# Designing a nanobody against a Micrarchaeota ACT domain-containing protein

Target, from a Micrarchaeota archaeon: MDKVRKEKELVVVSENKVGVLHEISYRLSKAGINIDSIFAYVSDWEAVFRLVTTDHDTARRELIKIPYIKSIDSKEIVVIRMEDKPGSLANLMERLRRLNVDIETTYIIYRDGKYTDVALQPSEISADALLNLLKNNLK

Starting nanobody, numbered sequentially along its chain: EVQLVESGGGLVQAGGSLRLSCAASGSNISLGKVGWYRQAPGKQRVVVASIYEEDITGYSNSVKGRFTISRDNAKNTVYLQMNSLKPEDTAVYYCWLFQRSSGEYWGQGTQVTVSS

Co-folded model of the target and the binder:
Amino acid sequence: MDKVRKEKELVVVSENKVGVLHEISYRLSKAGINIDSIFAYVSDWEAVFRLVTTDHDTARRELIKIPYIKSIDSKEIVVIRMEDKPGSLANLMERLRRLNVDIETTYIIYRDGKYTDVALQPSEISADALLNLLKNNLK
Amino acid sequence: EVQLVESGGGLVQAGGSLRLSCAASGSNISLGKVGWYRQAPGKQRVVVASIYEEDITGYSNSVKGRFTISRDNAKNTVYLQMNSLKPEDTAVYYCWLFQRSSGEYWGQGTQVTVSS
């Protein structure tokens, strides 16, 4: 298992209306696509959904068919697997601080009591640059 | 400056057909999502149909099977073919363009009136 990898995130911008998340989940279910992680918020009267799914390209094609979805972007993020223990996230953040890496967005994608997968979106460097920094500085 | 200009609206009897056109300038419609909204008297503006990339289309349930969205990228123009029109389709129809880098744009609207 690669400890550090790139993943693709869908950024879905929609009209802010009742039932958007239900329609998204229904369409992905009909396409046989699982949602590994979802984060949703409202910005400037729009609903925004950030999704990591089991089939990125198919999910993008299915969701853009929803007429009130305005856009879908694909964004690269870095995912790091670490032990699911108290202090693991703090240790990761200390490494990023020492490397002078600022993180714009972070969230947990998966945890199972043994491992935690954490998504990282850097603010000033590319996902490729962050991936390389983490790979070159693994311990 | 992005401009969207609709044409093709008018008065038609129920069961008839109309074709709406939206000519875009200042932006390439092939690079974003384009579509049609409508606003009936006293109602909110709602999406009717959309097209993304070459041929990924979406329709509201109220028009599915009766309306067809298409586009001609060489003319930078999007179309809405409206068949089997009902009085409930009476509305001002607006062309809409969304581009990630600059947001959304609207046309001035074209009136469609379907008489019984």

None of these binders has been made or tested, so all structures and outcomes are computed predictions.

## Mutant 1

What does Thr57Ile/Tyr59Phe do in the nanobody's CDR2?

Prediction: It ranks worse than the starting design, which remains the baseline. The old residues only graze target Lys65 and Pro67, respectively. With both hydroxyls gone, the binder cannot be placed reliably, and neither change can be blamed individually.

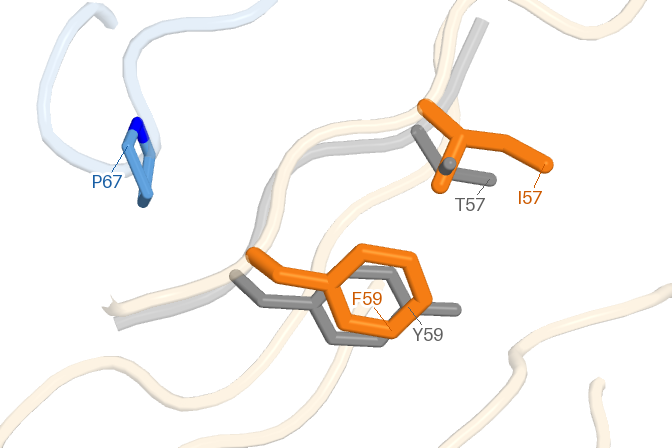
Thr57Ile/Tyr59Phe near target Pro67, with old side chains gray, new ones orange and target residues blue. The close-ups each come from a single predicted structure, whose polar contacts are dashed; the description keeps to bonds found in a majority of the models.

## Mutant 2

How does Lys33Arg in CDR1 fare?

Prediction: It is a far better predicted binder and becomes the baseline. Both side chains hydrogen-bond to the target backbone at Ile64, Ile66 and Ile69, but arginine rests against Ile69 and Lys70 instead of Ile64. Binder Ser50 and Tyr52 gain hydrogen bonds to the backbone of target Pro67 and Ile72, respectively. Arginine's broad guanidinium group probably suits this cluster of carbonyls and seats CDR2 better.

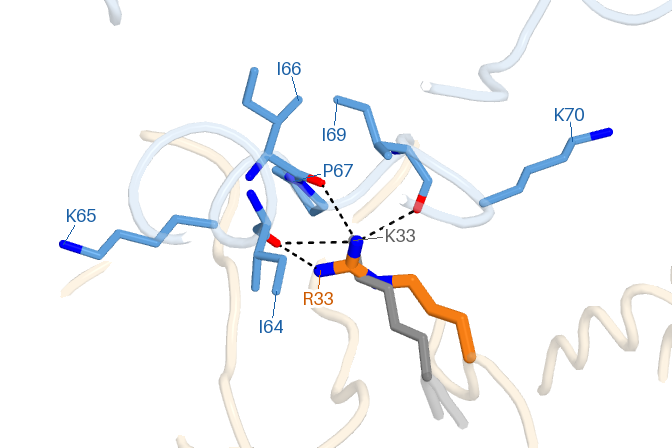
Lys33Arg beside target Ile64, Ile66, Ile69 and Lys70.

## Mutant 3

What comes of Tyr59Ser/Phe98Tyr, in CDR2 and CDR3?

Prediction: The calculation favors the pair, and both changes enter the baseline. Position 59 still just brushes target Lys65 and Pro67. Tyr98 keeps the ring against target Lys70 and adds a hydrogen bond to Glu46. That bond is a plausible cause, but neither change is tried alone.

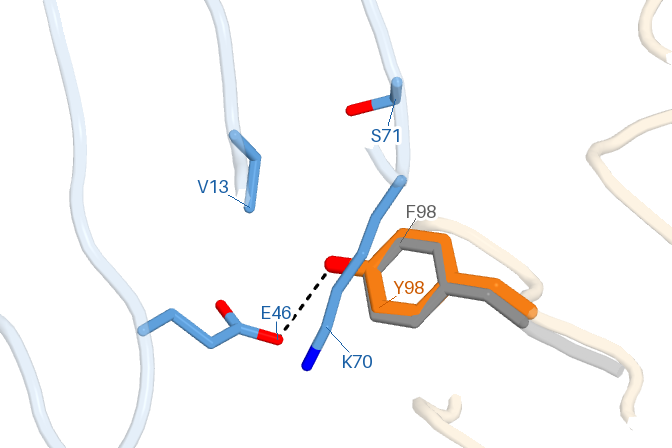
Phe98Tyr with target Val13, Glu46, Lys70 and Ser71.

## Mutant 4

Does Asp55Gly in CDR2 matter?

Prediction: It is predicted to be harmless but no help, so the baseline stays. Neither residue makes lasting contact with the target, which probably explains the indifference.

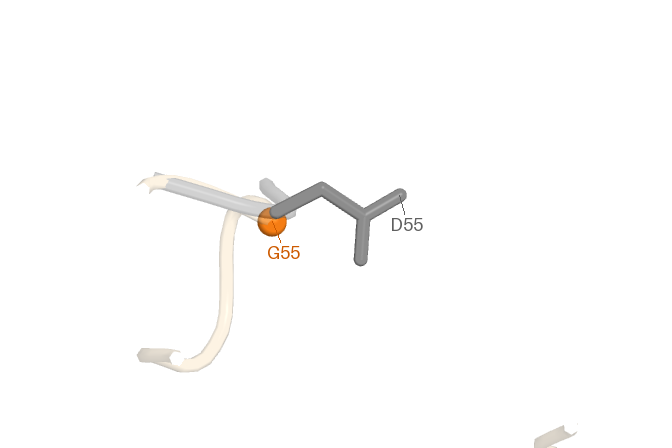
Asp55Gly, with no target residue close enough to draw.

## Mutant 5

What happens with Gly58Ala in CDR2?

Prediction: This mutant ranks worse and is dropped. Glycine lightly touches target Lys65 and Pro67, whereas alanine presses against them. The added methyl may crowd the target loop, or the binder may need glycine's backbone freedom.

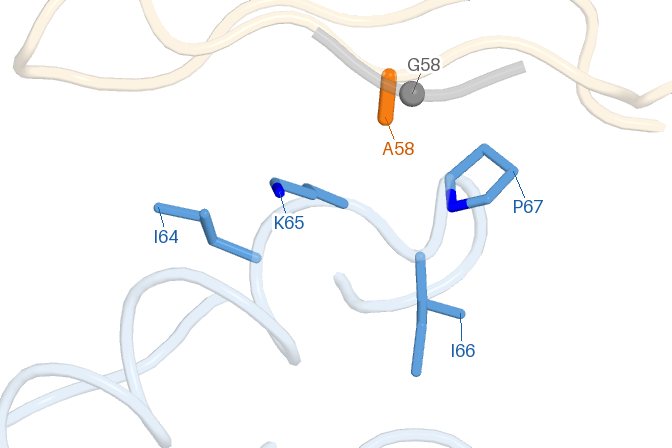
Gly58Ala beside target Lys65 and Pro67.

## Mutant 6

How does Arg33Lys affect the current baseline?

Prediction: The mutant is expected to be a much weaker binder, so arginine stays. Lysine still bonds to the backbone of target Ile64, Ile66 and Ile69. However, binder Ser50 loses its bond to Pro67, and Tyr52 leaves target Ser71 and Ile72 to hydrogen-bond with Arg60. This supports the idea that arginine organizes the neighboring contacts.

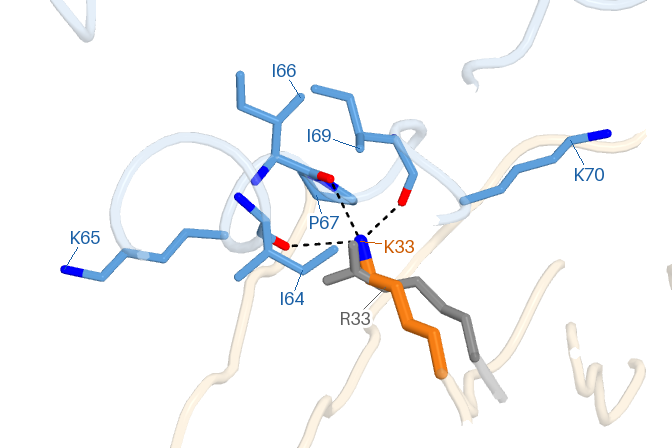
Arg33Lys among target Ile64, Ile66, Ile69 and Lys70.

## Mutant 7

What about Arg33Lys/Tyr52Asp, spanning CDR1 and CDR2?

Prediction: It ranks about level with the baseline, which is retained. Lys33 keeps its backbone bonds, while Ser50 again loses its own. Asp52 stays against target Ile64 and trades tyrosine's contacts with Ser71 and Ile72 for a salt bridge to Arg60. Binder Ile56 also meets target Arg61. Since Arg33Lys alone is far worse, Tyr52Asp compensates in this setting, probably through the new charge pair.

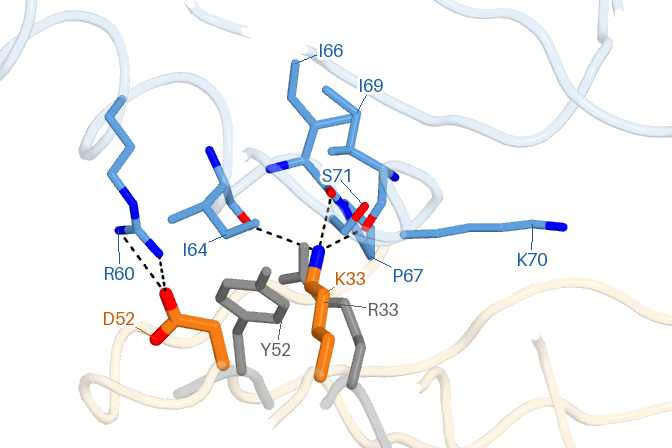
Arg33Lys/Tyr52Asp with target Arg60, Ile64, Ile69 and Ser71.

## Mutant 8

What is the effect of Arg33Trp?

Prediction: The calculation strongly disfavors it, and it is discarded. The binder adopts a different pose, with tryptophan against target Lys17, Gly19, Val20, Glu23 and Tyr68. A bulky, neutral indole apparently cannot reproduce arginine's bonds to the target backbone.

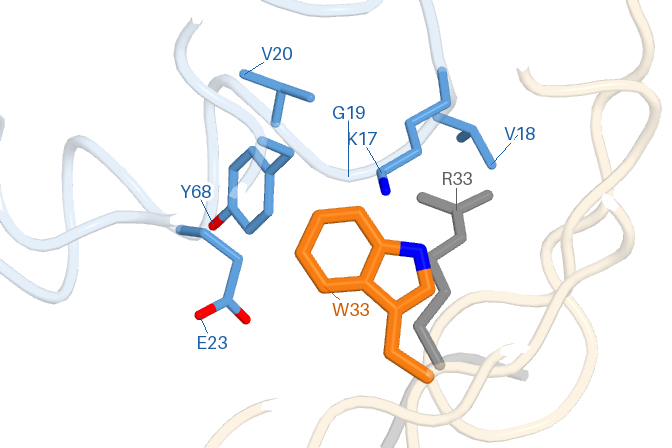
Arg33Trp near target Lys17, Gly19, Val20, Glu23 and Tyr68, with the old binder laid onto the new pose.

## Mutant 9

How does CDR2 respond to Tyr52Phe/Ile56Phe?

Prediction: The result is a far poorer predicted binder, and the baseline stands. Both positions still lie against target Ile64, but position 52 loses Ser71 and the hydrogen bond to the Ile72 backbone. Binder Arg100 also sits less closely against target Asp73. The missing hydroxyl, the extra bulk at 56, or both could be responsible.

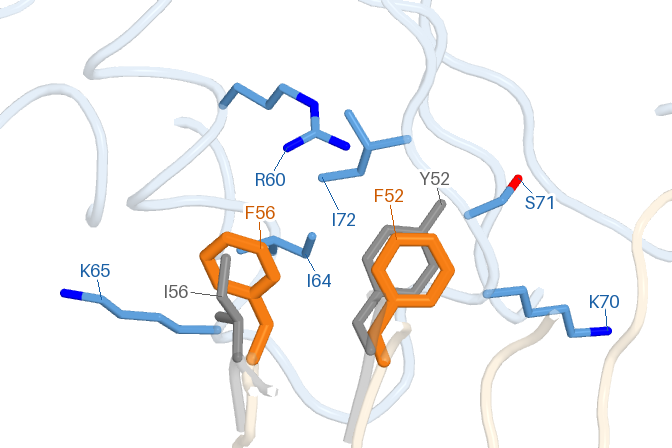
Tyr52Phe/Ile56Phe with target Ile64, Ser71 and Ile72.

## Mutant 10

What follows from Glu53Asp in CDR2?

Prediction: The change is predicted to be harmful and is not kept. Glutamate only skims target Arg60 in the baseline, while aspartate forms a salt bridge with it. Binder Ile56 gains contact with target Lys65, but Tyr52 loses Ser71. Reaching Arg60 with a shorter side chain may pull CDR2 out of place, though the contacts do not settle this.

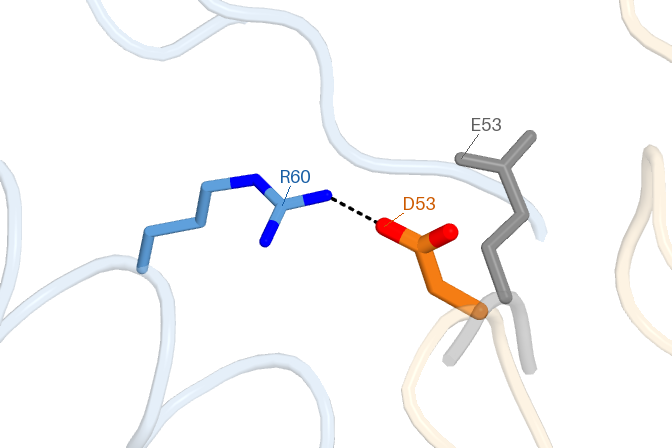
Glu53Asp beside target Arg60.

## Mutant 11

Where does Glu104Asp in CDR3 leave the design?

Prediction: It ranks better and becomes the baseline. Aspartate preserves the salt bridge to target Lys70, and binder Arg33 gains contact with target Pro67. Asp104 also lies near the target's negative Glu46, normally a drawback. The shorter side chain may hold the bridge more firmly, but the contacts offer no clear explanation.

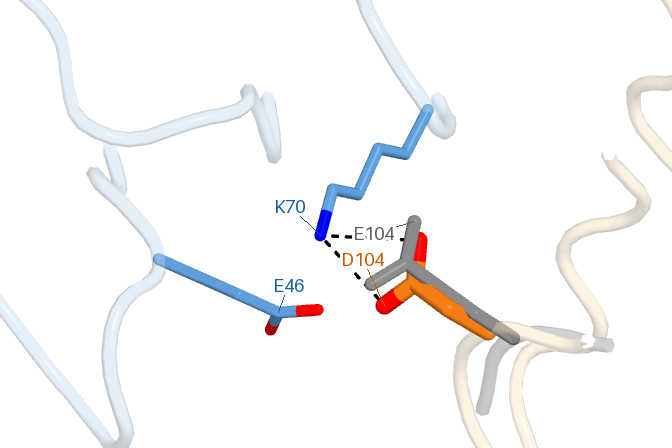
Glu104Asp with target Glu46 and Lys70.

## Mutant 12

How does Arg100Gln in CDR3 compare?

Prediction: A weaker binder is expected, so Arg100 remains. Arginine lies along target Ser71 and Asp73 and forms a salt bridge with the latter. Glutamine manages only a hydrogen bond to Asp73, suggesting that both charge and reach are useful here.

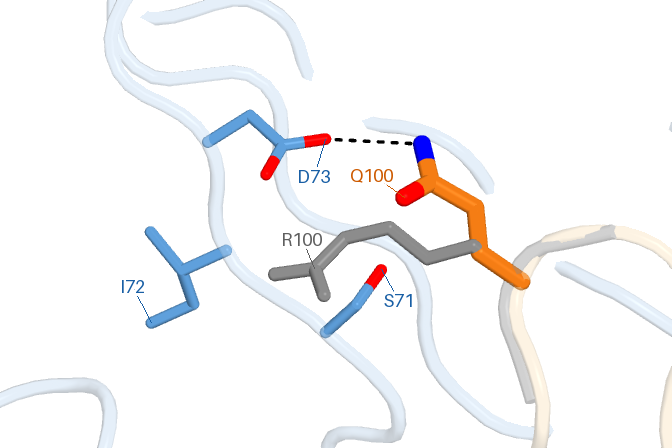
Arg100Gln beside target Ser71, Ile72 and Asp73.

## Mutant 13

What does Arg33Leu do?

Prediction: It ranks far worse, leaving the baseline unchanged. No dependable binding arrangement emerges. Leucine's side chain cannot donate hydrogen bonds, so although target Ile64, Ile66 and Ile69 are hydrophobic, it is probably their polar backbone that matters.

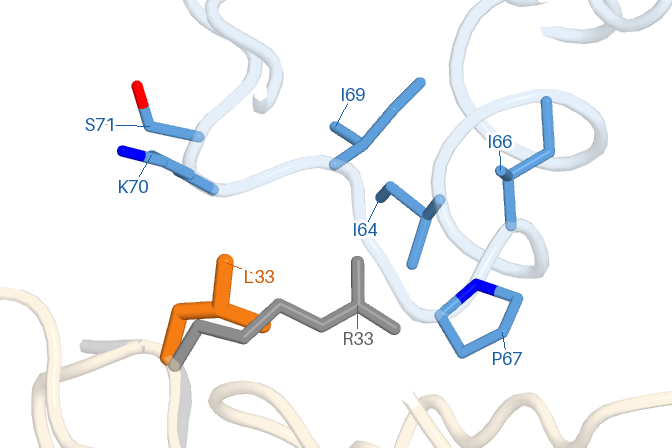
Arg33Leu laid onto the earlier design's pose, near target Ile64, Ile66 and Ile69.

## Mutant 14

What results from Tyr52Gly?

Prediction: It is disfavored by the calculation and set aside. Glycine gives up tyrosine's contacts with target Ile64 and Ser71 and its bond to the Ile72 backbone. Binder Arg33 shifts contact from Pro67 to Ile64, and Glu53 forms a salt bridge with target Arg60, perhaps cushioning the loss. The penalty is smaller than for Tyr52Phe/Ile56Phe, hinting that the missing hydroxyl is not that pair's only problem.

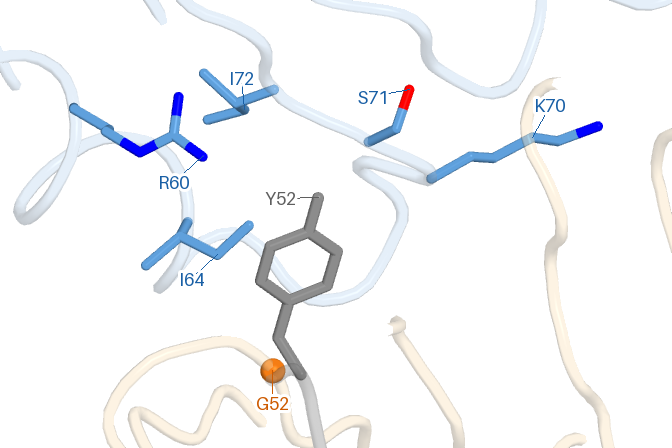
Tyr52Gly with target Arg60, Ile64, Ser71 and Ile72.

## Mutant 15

How does Arg33Tyr/Asp104Ala, in CDR1 and CDR3, perform?

Prediction: The pair is predicted to be very harmful and is not carried forward. The binder's placement becomes uncertain. The changes remove both the guanidinium that bonds to the target backbone and the charge that pairs with target Lys70, so their costs cannot be separated.

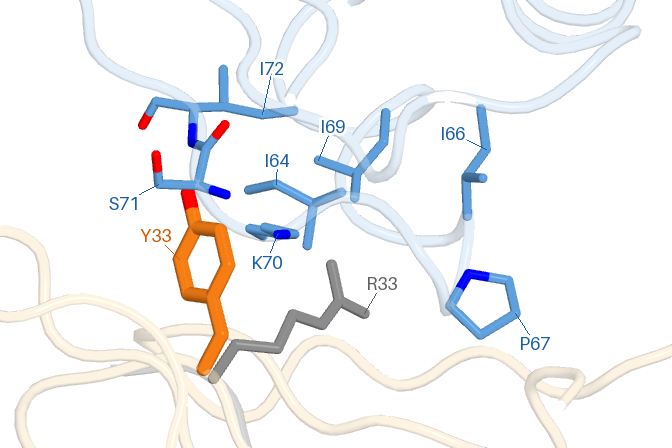
Arg33Tyr laid onto the earlier design's pose, near target Ile64, Ile66, Ile69 and Lys70.

## Mutant 16

What happens when the changes are Arg33Leu/Ser50Gly?

Prediction: This is a much poorer predicted binder, and the baseline holds. Again the binder cannot be positioned with confidence. Glycine removes the CDR2 hydroxyl that bonds to the backbone of target Pro67, but Arg33Leu alone is already far worse, so little can be learned about Ser50.

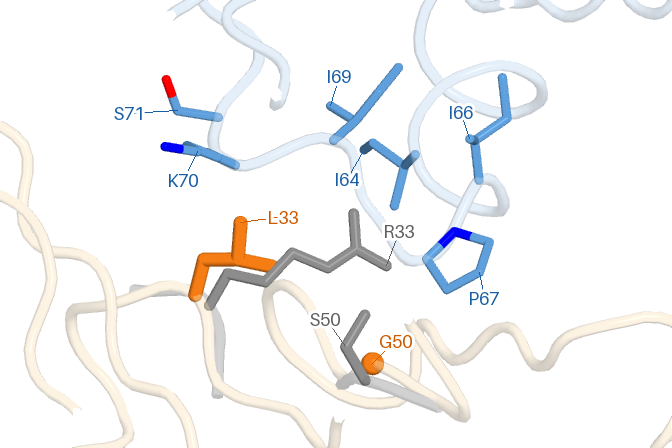
Arg33Leu/Ser50Gly laid onto the earlier design's pose, near target Ile64, Pro67 and Ile69.

## Mutant 17

What does Tyr98Arg bring to CDR3?

Prediction: It ranks far worse, and tyrosine stays. Arginine replaces the hydrogen bond to target Glu46 with a salt bridge, but it also lays a positive charge against target Lys70. Binder Tyr52 and Arg100 both lose contact with target Ser71. Repulsion and the loss of the ring probably outweigh the new bridge.

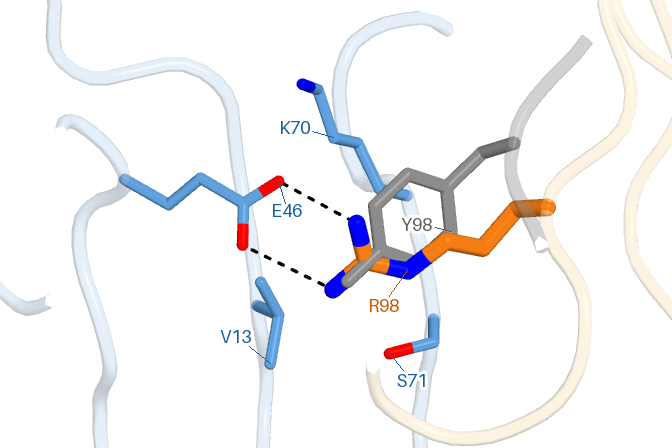
Tyr98Arg with target Val13, Glu46, Lys70 and Ser71.

## The best design and what the target wants

Mutant 11, carrying Lys33Arg/Tyr59Ser/Phe98Tyr/Glu104Asp, is the best overall. It is a far better predicted binder than the start, with moderate confidence in its modelled interface.

Final sequence: EVQLVESGGGLVQAGGSLRLSCAASGSNISLGRVGWYRQAPGKQRVVVASIYEEDITGSSNSVKGRFTISRDNAKNTVYLQMNSLKPEDTAVYYCWLYQRSSGDYWGQGTQVTVSS

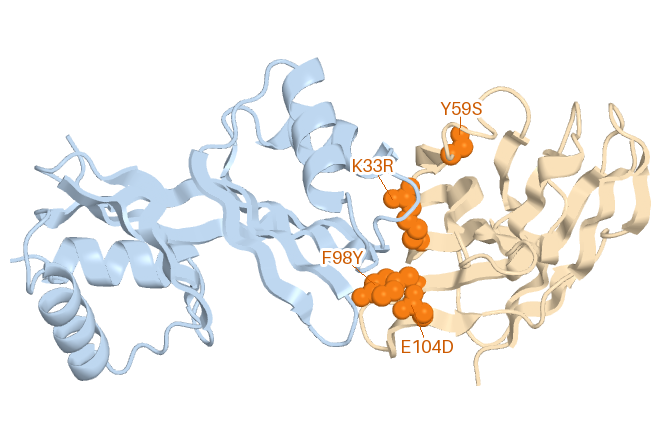
The final complex, with the target pale blue, the binder pale orange and side chains that differ from the start as orange spheres.

Above all, the predictions favor arginine at binder position 33, donating hydrogen bonds to the target backbone at Ile64, Ile66 and Ile69. Beside it, Ser50 and Tyr52 extend this backbone recognition to target Pro67 and Ile72, while Ile56 covers Ile64. Lys33 keeps pace only when paired with Asp52.

In CDR3, the calculations favor a neutral ring at 98 against target Lys70, with tyrosine also reaching Glu46. They prefer a short acid at 104 for Lys70 and arginine at 100 for Asp73. Binder Tyr37, Val47 and Trp96 contact target Glu15, Pro67/Tyr68 and Lys70, respectively, but are never varied.

The predictions argue against hydrophobic or aromatic residues at 33, positive charge at 98, and even an added methyl at 58. They favor a new salt bridge only in some settings, so each should be weighed against the contacts it displaces.